Nanobody design against a ribonuclease P protein

The target is the ribonuclease P protein component from Actinomycetota: MLIPVLPAKNRLRTSKDFALTTKTGVRATSLSLVVYLKTNVNGSSAPRIGLIVNKSVGGSVVRHRVSRQLRHLISAHIQNLPLNSQLVIRVLRNQPNFDAELNDLMPKVLSKTAVSA

The starting nanobody, numbered sequentially along its chain: QVQLVESGGGLVQPGGSLRLSCAASGSTSGIAVMGWYRQAPGEQRESVASMFSSGSIDYADSVKGRFTISRDNAKNTVALQMNSLKPEDTAVYYCHALVYSRGRYTHYWGQGTQVTVSS

Co-folded model of the target and the binder:
Amino acid sequence: MLIPVLPAKNRLRTSKDFALTTKTGVRATSLSLVVYLKTNVNGSSAPRIGLIVNKSVGGSVVRHRVSRQLRHLISAHIQNLPLNSQLVIRVLRNQPNFDAELNDLMPKVLSKTAVSA
Amino acid sequence: QVQLVESGGGLVQPGGSLRLSCAASGSTSGIAVMGWYRQAPGEQRESVASMFSSGSIDYADSVKGRFTISRDNAKNTVALQMNSLKPEDTAVYYCHALVYSRGRYTHYWGQGTQVTVSS
């Protein structure tokens, strides 16, 4: 079975968009991850996701492996992201339980962006 | 589907206290978050306090030390104890729940209860 790839329409690409998300989005932190979510982003319809893998995680081979692992895990969460939103996941360290950490962090950031009536 | 019912709003003097309560009914087994938001006239709705199924609690900076969110032993009920109230706390307070079911998180809102802090 081919490993699911995050579609191009769901990829955050520019340093400007990463900065917008991490500086102005809501955030939640776990042992190994920081998740940022920015909603109501102009010019976007599908949610877009970006990864930041800190150099402290390991060398380039390790960081590439961690990136692939997280892209796979986040594909299960795309449906829960609002339209016109940007999500950034920062990886602070390599750990075996990224799935559990994401499942803890997603309700936290989704709750913090609940602003409609 | 979840229904949220708030109670406990009213008019109070500055420095006074109120206790809000919110009961959730319906398909409540997937509640991941329950909490309180508020909206003053002309302002965006803002988070006040949230209680996560993990046991974590978040407060807005403006209410820390004055407001306490708690869960009733009857489960699926959350209360907000509001002490040392200020005119700036005047708003409609909404109960909020985030519910996980069948792979999706859904937001639910109560109808709101007015809190007015005025001499």

All structures and binding outcomes here are computed predictions, with no experimental measurement behind them.

Q: What is the expected binding outcome of V99T in the binder's CDR3?

A: Probably unchanged binding, so the starting design stays. Neither valine nor its similarly sized, polar counterpart threonine makes steady contact with the target, although the binder's V33 stops packing against target S111.

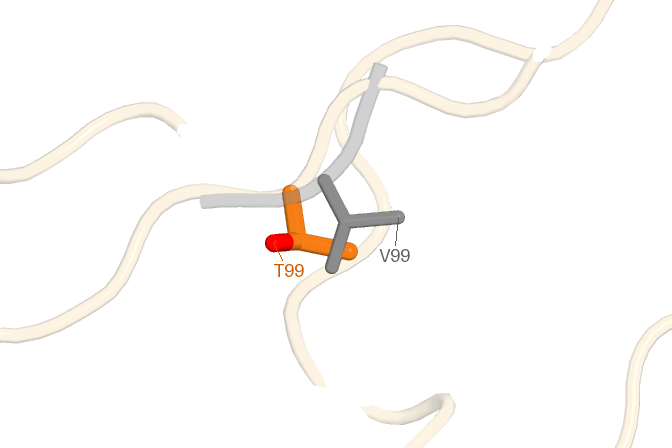
V99T is shown with no target residue near enough to draw; close-ups use gray for the old side chain, orange for the new and blue for the target. Throughout, dashed lines are the polar contacts of just the one model drawn; the discussion ignores those that don't recur across predictions.

Q: Assume V33A+S54D were introduced. Is binding to the target predicted to drop?

A: No, it's predicted to rise, and this becomes the best design so far. In CDR2, S54 only grazes target D104, whereas D54 forms a salt bridge with target K108, despite lying near the like charge of D104. In CDR1, the smaller A33 gives up most of valine's contact with target S111, while the binder's F52 gains packing on target P107. The salt bridge is a plausible cause, but the two mutations are not tested separately.

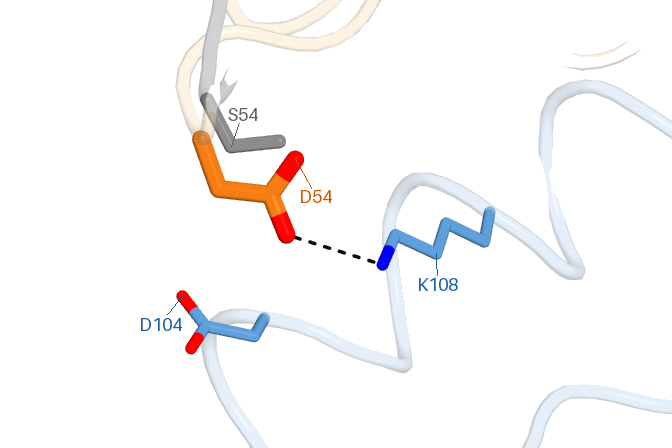
S54D is shown with target D104 and K108.

Q: How would binding shift if the binder took on S56T?

A: It would probably not shift, and the mutation is set aside. Serine and threonine both offer a hydroxyl at this CDR2 position, and both hydrogen bond to target K108.

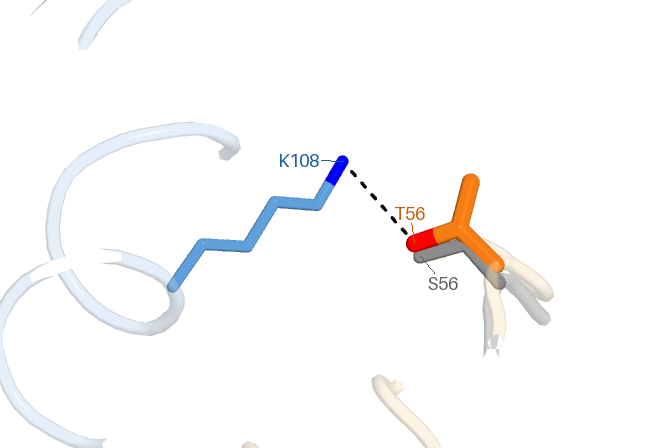
S56T is shown with target K108.

Q: Pick the word for the T28I variant's predicted binding: stronger or weaker?

A: Neither; about equal, so T28 stays. This CDR1 position has no lasting contact with the target in either form, leaving the more hydrophobic isoleucine nothing to bury against.

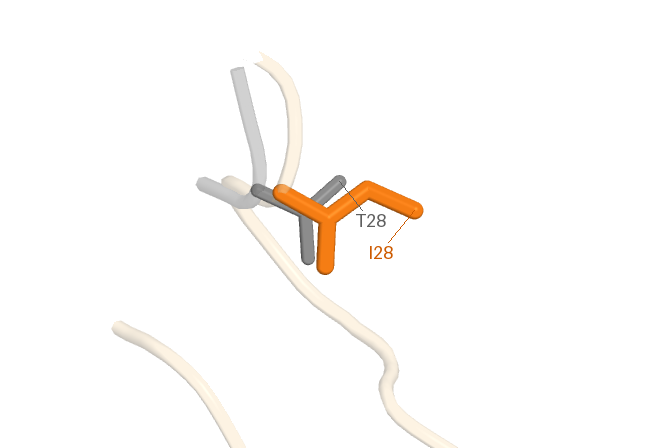
T28I is shown with no target residue in drawing range.

Q: What is the expected binding outcome of Y105V+H107F?

A: Probably diminished binding, and the pair is discarded. In CDR3, Y105 lies across target N80, P107 and L110. Valine keeps the backbone hydrogen bond and packing at N80 but seems too short for the other two. H107 rests on target A114, whereas F107 only brushes target L110. The binder's Y100 picks up hydrogen bonds to target H77 and N80, apparently too little to compensate.

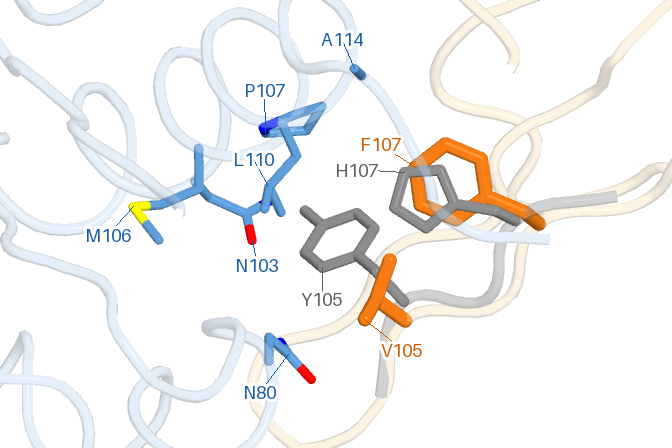
Y105V+H107F is shown with target residues including N80, P107, L110 and A114.

Q: Assume D54R+H107V were introduced. Is binding predicted to drop?

A: Yes, it's predicted to drop sharply, so neither is kept. Reversing the charge at binder position 54 removes the salt bridge to target K108, and arginine makes only glancing contact with target A100, N103 and D104. V107 loses histidine's packing on target A114, and the salt bridge from binder D58 to target K112 also disappears. Either mutation could contribute.

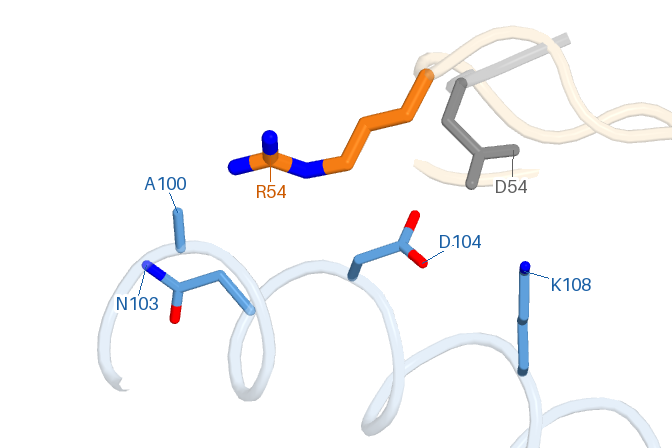
D54R is shown with target A100, N103, D104 and K108.

Q: How would binding shift if the binder took on H96Y+Y105W?

A: It would likely weaken, and the best design so far stands. W105 keeps all of tyrosine's contacts. Y96, at the base of CDR3, trades packing on target A114 for packing and a hydrogen bond at target S111. Framework residues Y37 and W109 also leave A114, while Y37, Q44 and R45 make new contacts along target T113 to V115. The bulkier rings may disturb the fit, though the contacts give no clear explanation.

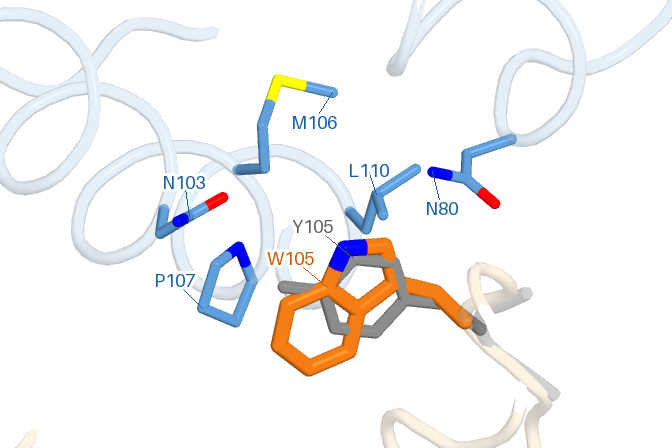
Y105W is shown with target N80, N103, M106, P107 and L110.

Q: Is the A32G+R104E variant's predicted binding stronger or weaker?

A: Weaker, so both are left behind. In CDR1, A32 presses its methyl group against target P107, which glycine scarcely reaches. In CDR3, R104 hydrogen bonds to target Q79, while glutamate only skims target N80. Each mutation removes a contact, so either may be responsible.

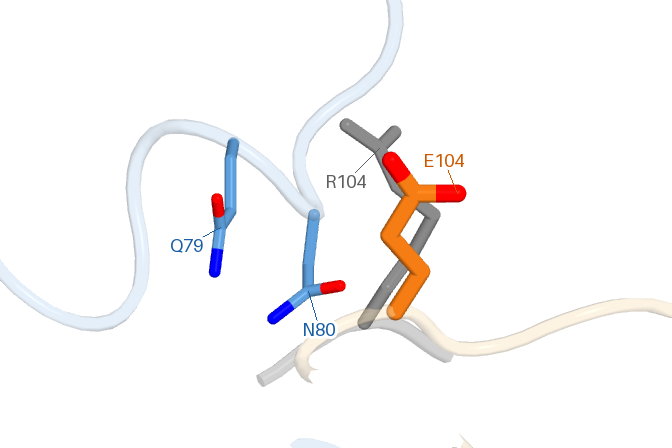
R104E is shown with target Q79 and N80.

Q: What is the expected binding outcome of H96M+R104S?

A: Probably much diminished binding, and the pair is dropped. S104 retains the hydrogen bond to target Q79. M96 loses histidine's packing on target A114 and hardly meets target S111, and the binder's W109 comes off A114 too. Looser packing there may matter, but it does not readily explain so large a fall.

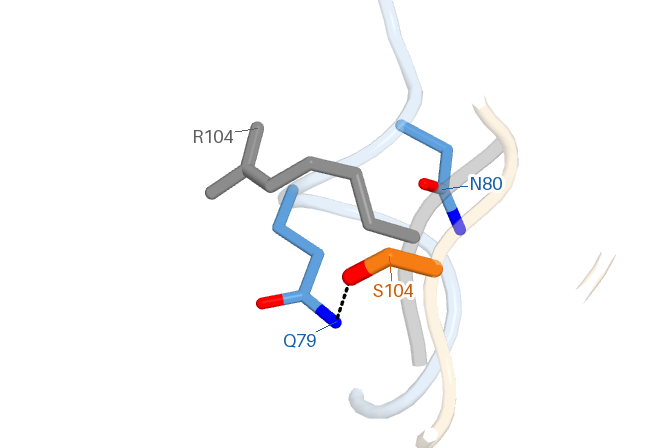
R104S is shown with target Q79 and N80.

Q: Assume V99T+Y100R were introduced. Is binding predicted to drop?

A: No, it's predicted to rise, and both mutations carry forward. In CDR3, Y100 has no steady partner, but the long, flexible R100 reaches target N103, packing against it and forming a hydrogen bond. The binder's Y105 also gains packing on target M106. T99 still makes no steady contact and was neutral alone in the starting design, so arginine is the likelier source of the gain.

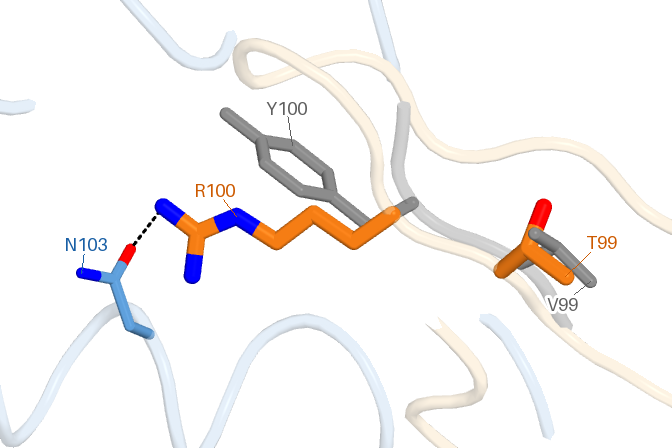
V99T+Y100R is shown with target N103.

Q: How would binding shift if the binder took on D54S+R100Y?

A: It would likely weaken, so D54 and R100 stay. Both mutations restore starting residues. S54 hydrogen bonds to target D104 but cannot make the salt bridge to target K108, and Y100 abandons target N103 for a faint touch on target H77. Binder D58 also loses its salt bridge to target K112. This supports the value of D54 and R100 together without separating their shares.

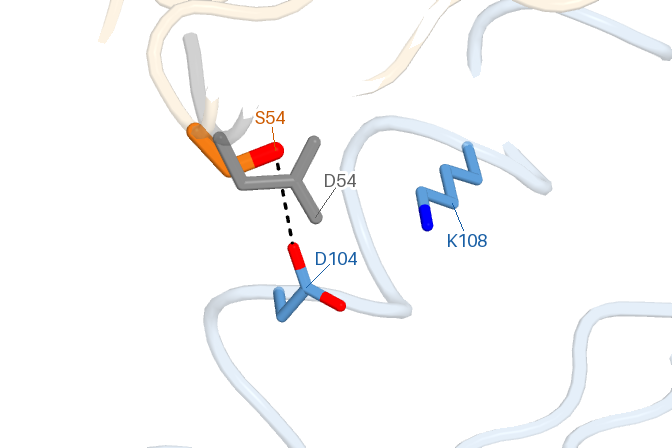
D54S is shown with target D104 and K108.

Q: Pick the word for the F52K+Y105K variant's predicted binding: stronger or weaker?

A: Far weaker, with no reliable bound arrangement, and the pair is discarded. Beforehand, F52 in CDR2 covers target P107, K108 and S111, and Y105 covers target N80, M106, P107 and L110. Lysines would plausibly be poor substitutes, bringing positive charge to a largely nonpolar patch beside the target's own lysines.

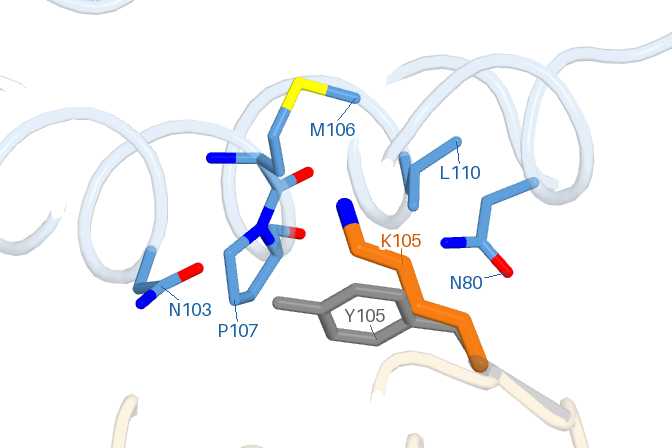
Y105K is laid onto the earlier design's pose, with target N80, N103, M106, P107 and L110.

Q: What is the expected binding outcome of Y105L?

A: Probably improved binding, making this the best design so far. Leucine keeps the backbone hydrogen bond to target N80 and the packing on N80, M106 and P107, while releasing target L110. Framework Y37 now hydrogen bonds to the backbone of target L110 and T113, and its packing moves from target A114 to V115, although binder G103 loses its bond to target Q79. Leucine, longer than valine and less bulky than the aromatics, may let the binder settle more snugly.

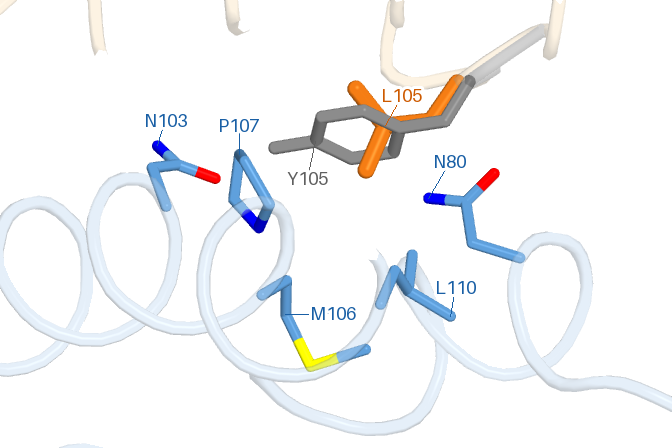
Y105L is shown with target N80, N103, M106, P107 and L110.

Q: Assume R100V+R102Y were introduced. Is binding predicted to drop?

A: Yes, it's predicted to drop steeply, and neither is kept. R100 packs on target N103 and hydrogen bonds to its backbone, and the short, nonpolar valine does neither. CDR3 position 102 only grazes target Q79 with either residue, so the contacts point toward the loss of R100.

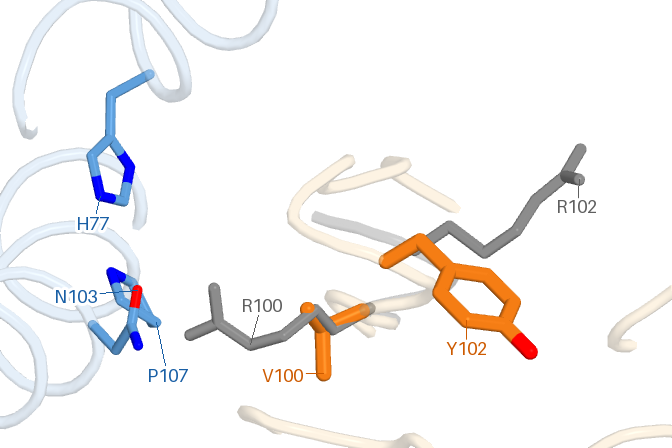
R100V+R102Y is shown with target H77, N103 and P107.

Q: How would binding shift if the binder took on S56D+R102Q?

A: It would probably not shift, so the best design so far is unchanged. D56 replaces serine's hydrogen bond to target K108 with packing and a salt bridge, and Q102 stays as peripheral as arginine. Meanwhile, binder Y37 loses its hydrogen bonds to target L110 and T113, and binder Q44 loses one to target S116. These losses may offset the new bridge, or K108 may already be well served by binder D54.

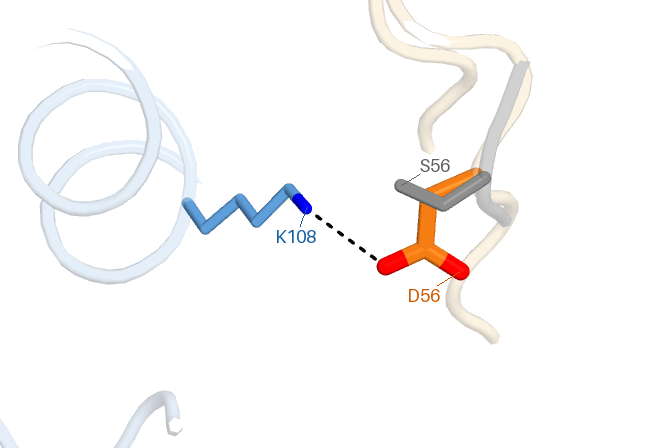
S56D is shown with target K108.

Q: Is the S56W+R100Q variant's predicted binding stronger or weaker?

A: Much weaker, so the pair is set aside. W56 leans on target K108 but loses serine's hydrogen bond. The shorter, uncharged Q100 only brushes target N103 and P107. The same Y37 and Q44 bonds vanish as in the previous trial, where predicted binding held level, so the lost bonds at binder positions 56 and 100 are likelier causes.

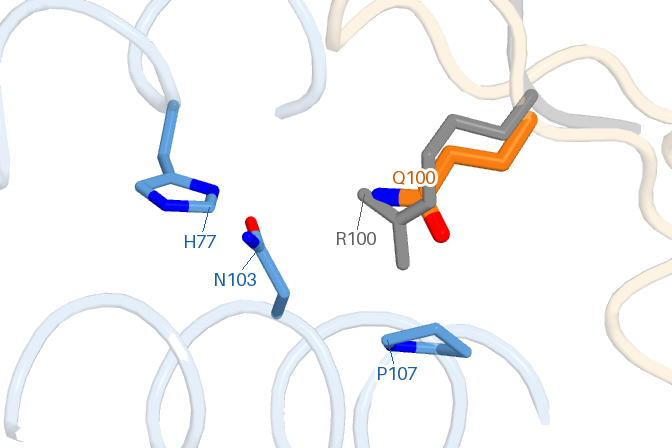
R100Q is shown with target H77, N103 and P107.

Q: What is the expected binding outcome of H107L?

A: Probably diminished binding, so H107 stays. By now this histidine only skims target L110, and leucine makes no steady contact. Binder Y37 loses its hydrogen bond to the L110 backbone, but the previous level result also lacked that bond. Histidine may help shape CDR3, since the contacts alone explain little.

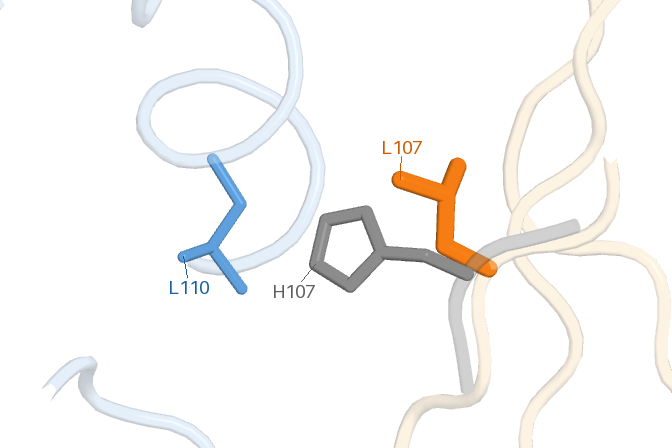
H107L is shown with target L110.

Q: Assume H96P+L98V were introduced. Is binding predicted to drop?

A: Yes, it's predicted to drop greatly, with no dependable placement on the target, and neither is kept. Beforehand, binder H96 lightly touches target S111 and binder L98 packs on target P107. Proline lacks a backbone NH and could disrupt the strand entering CDR3, while valine may fall short of P107.

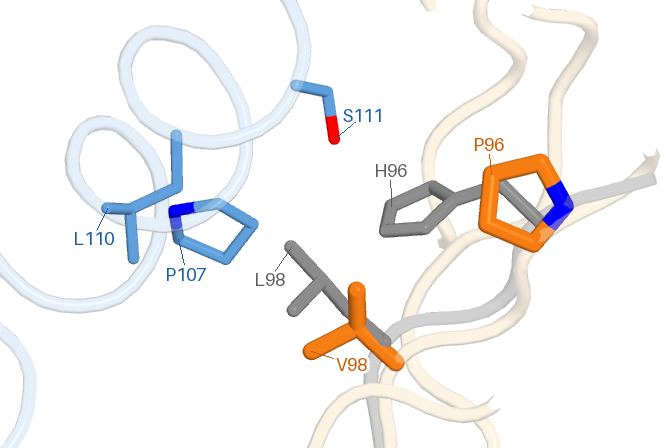
H96P+L98V is laid onto the earlier design's pose, with target P107, L110 and S111.

The best design overall carries V33A+S54D+V99T+Y100R+Y105L. It has a confidently modelled interface and far better predicted binding than the start.

Its sequence is: QVQLVESGGGLVQPGGSLRLSCAASGSTSGIAAMGWYRQAPGEQRESVASMFSDGSIDYADSVKGRFTISRDNAKNTVALQMNSLKPEDTAVYYCHALTRSRGRLTHYWGQGTQVTVSS

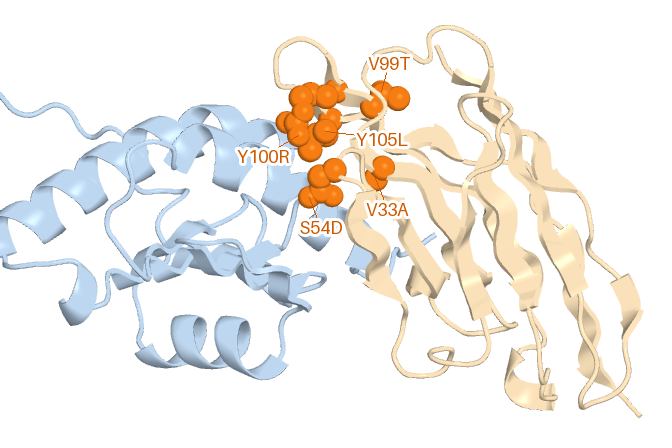
The final complex shows the target in pale blue, the binder in pale orange and the side chains that differ from the start as orange spheres.

For this target, the predictions favor nonpolar cover around the helix residue P107, supplied by binder A32, F52, L98 and L105, with leucine the best residue tried at 105. They favor acidic binder residues D54 and D58 opposite target K108 and K112, a small polar side chain at 56, and a long arginine at 100 to reach target N103. The backbone of binder G103 and L105 holds target N80, while framework Y37, Q44, R45, S47 and W109 grip the end of the target helix and the loop after it.

The predictions argue against adding positive charge at binder positions 52, 54 and 105, shortening R100, or replacing H96, R104 or H107, although most of that evidence comes from paired mutations. The substitutions tried at 28 and 99, away from the target, offer no predicted gain alone.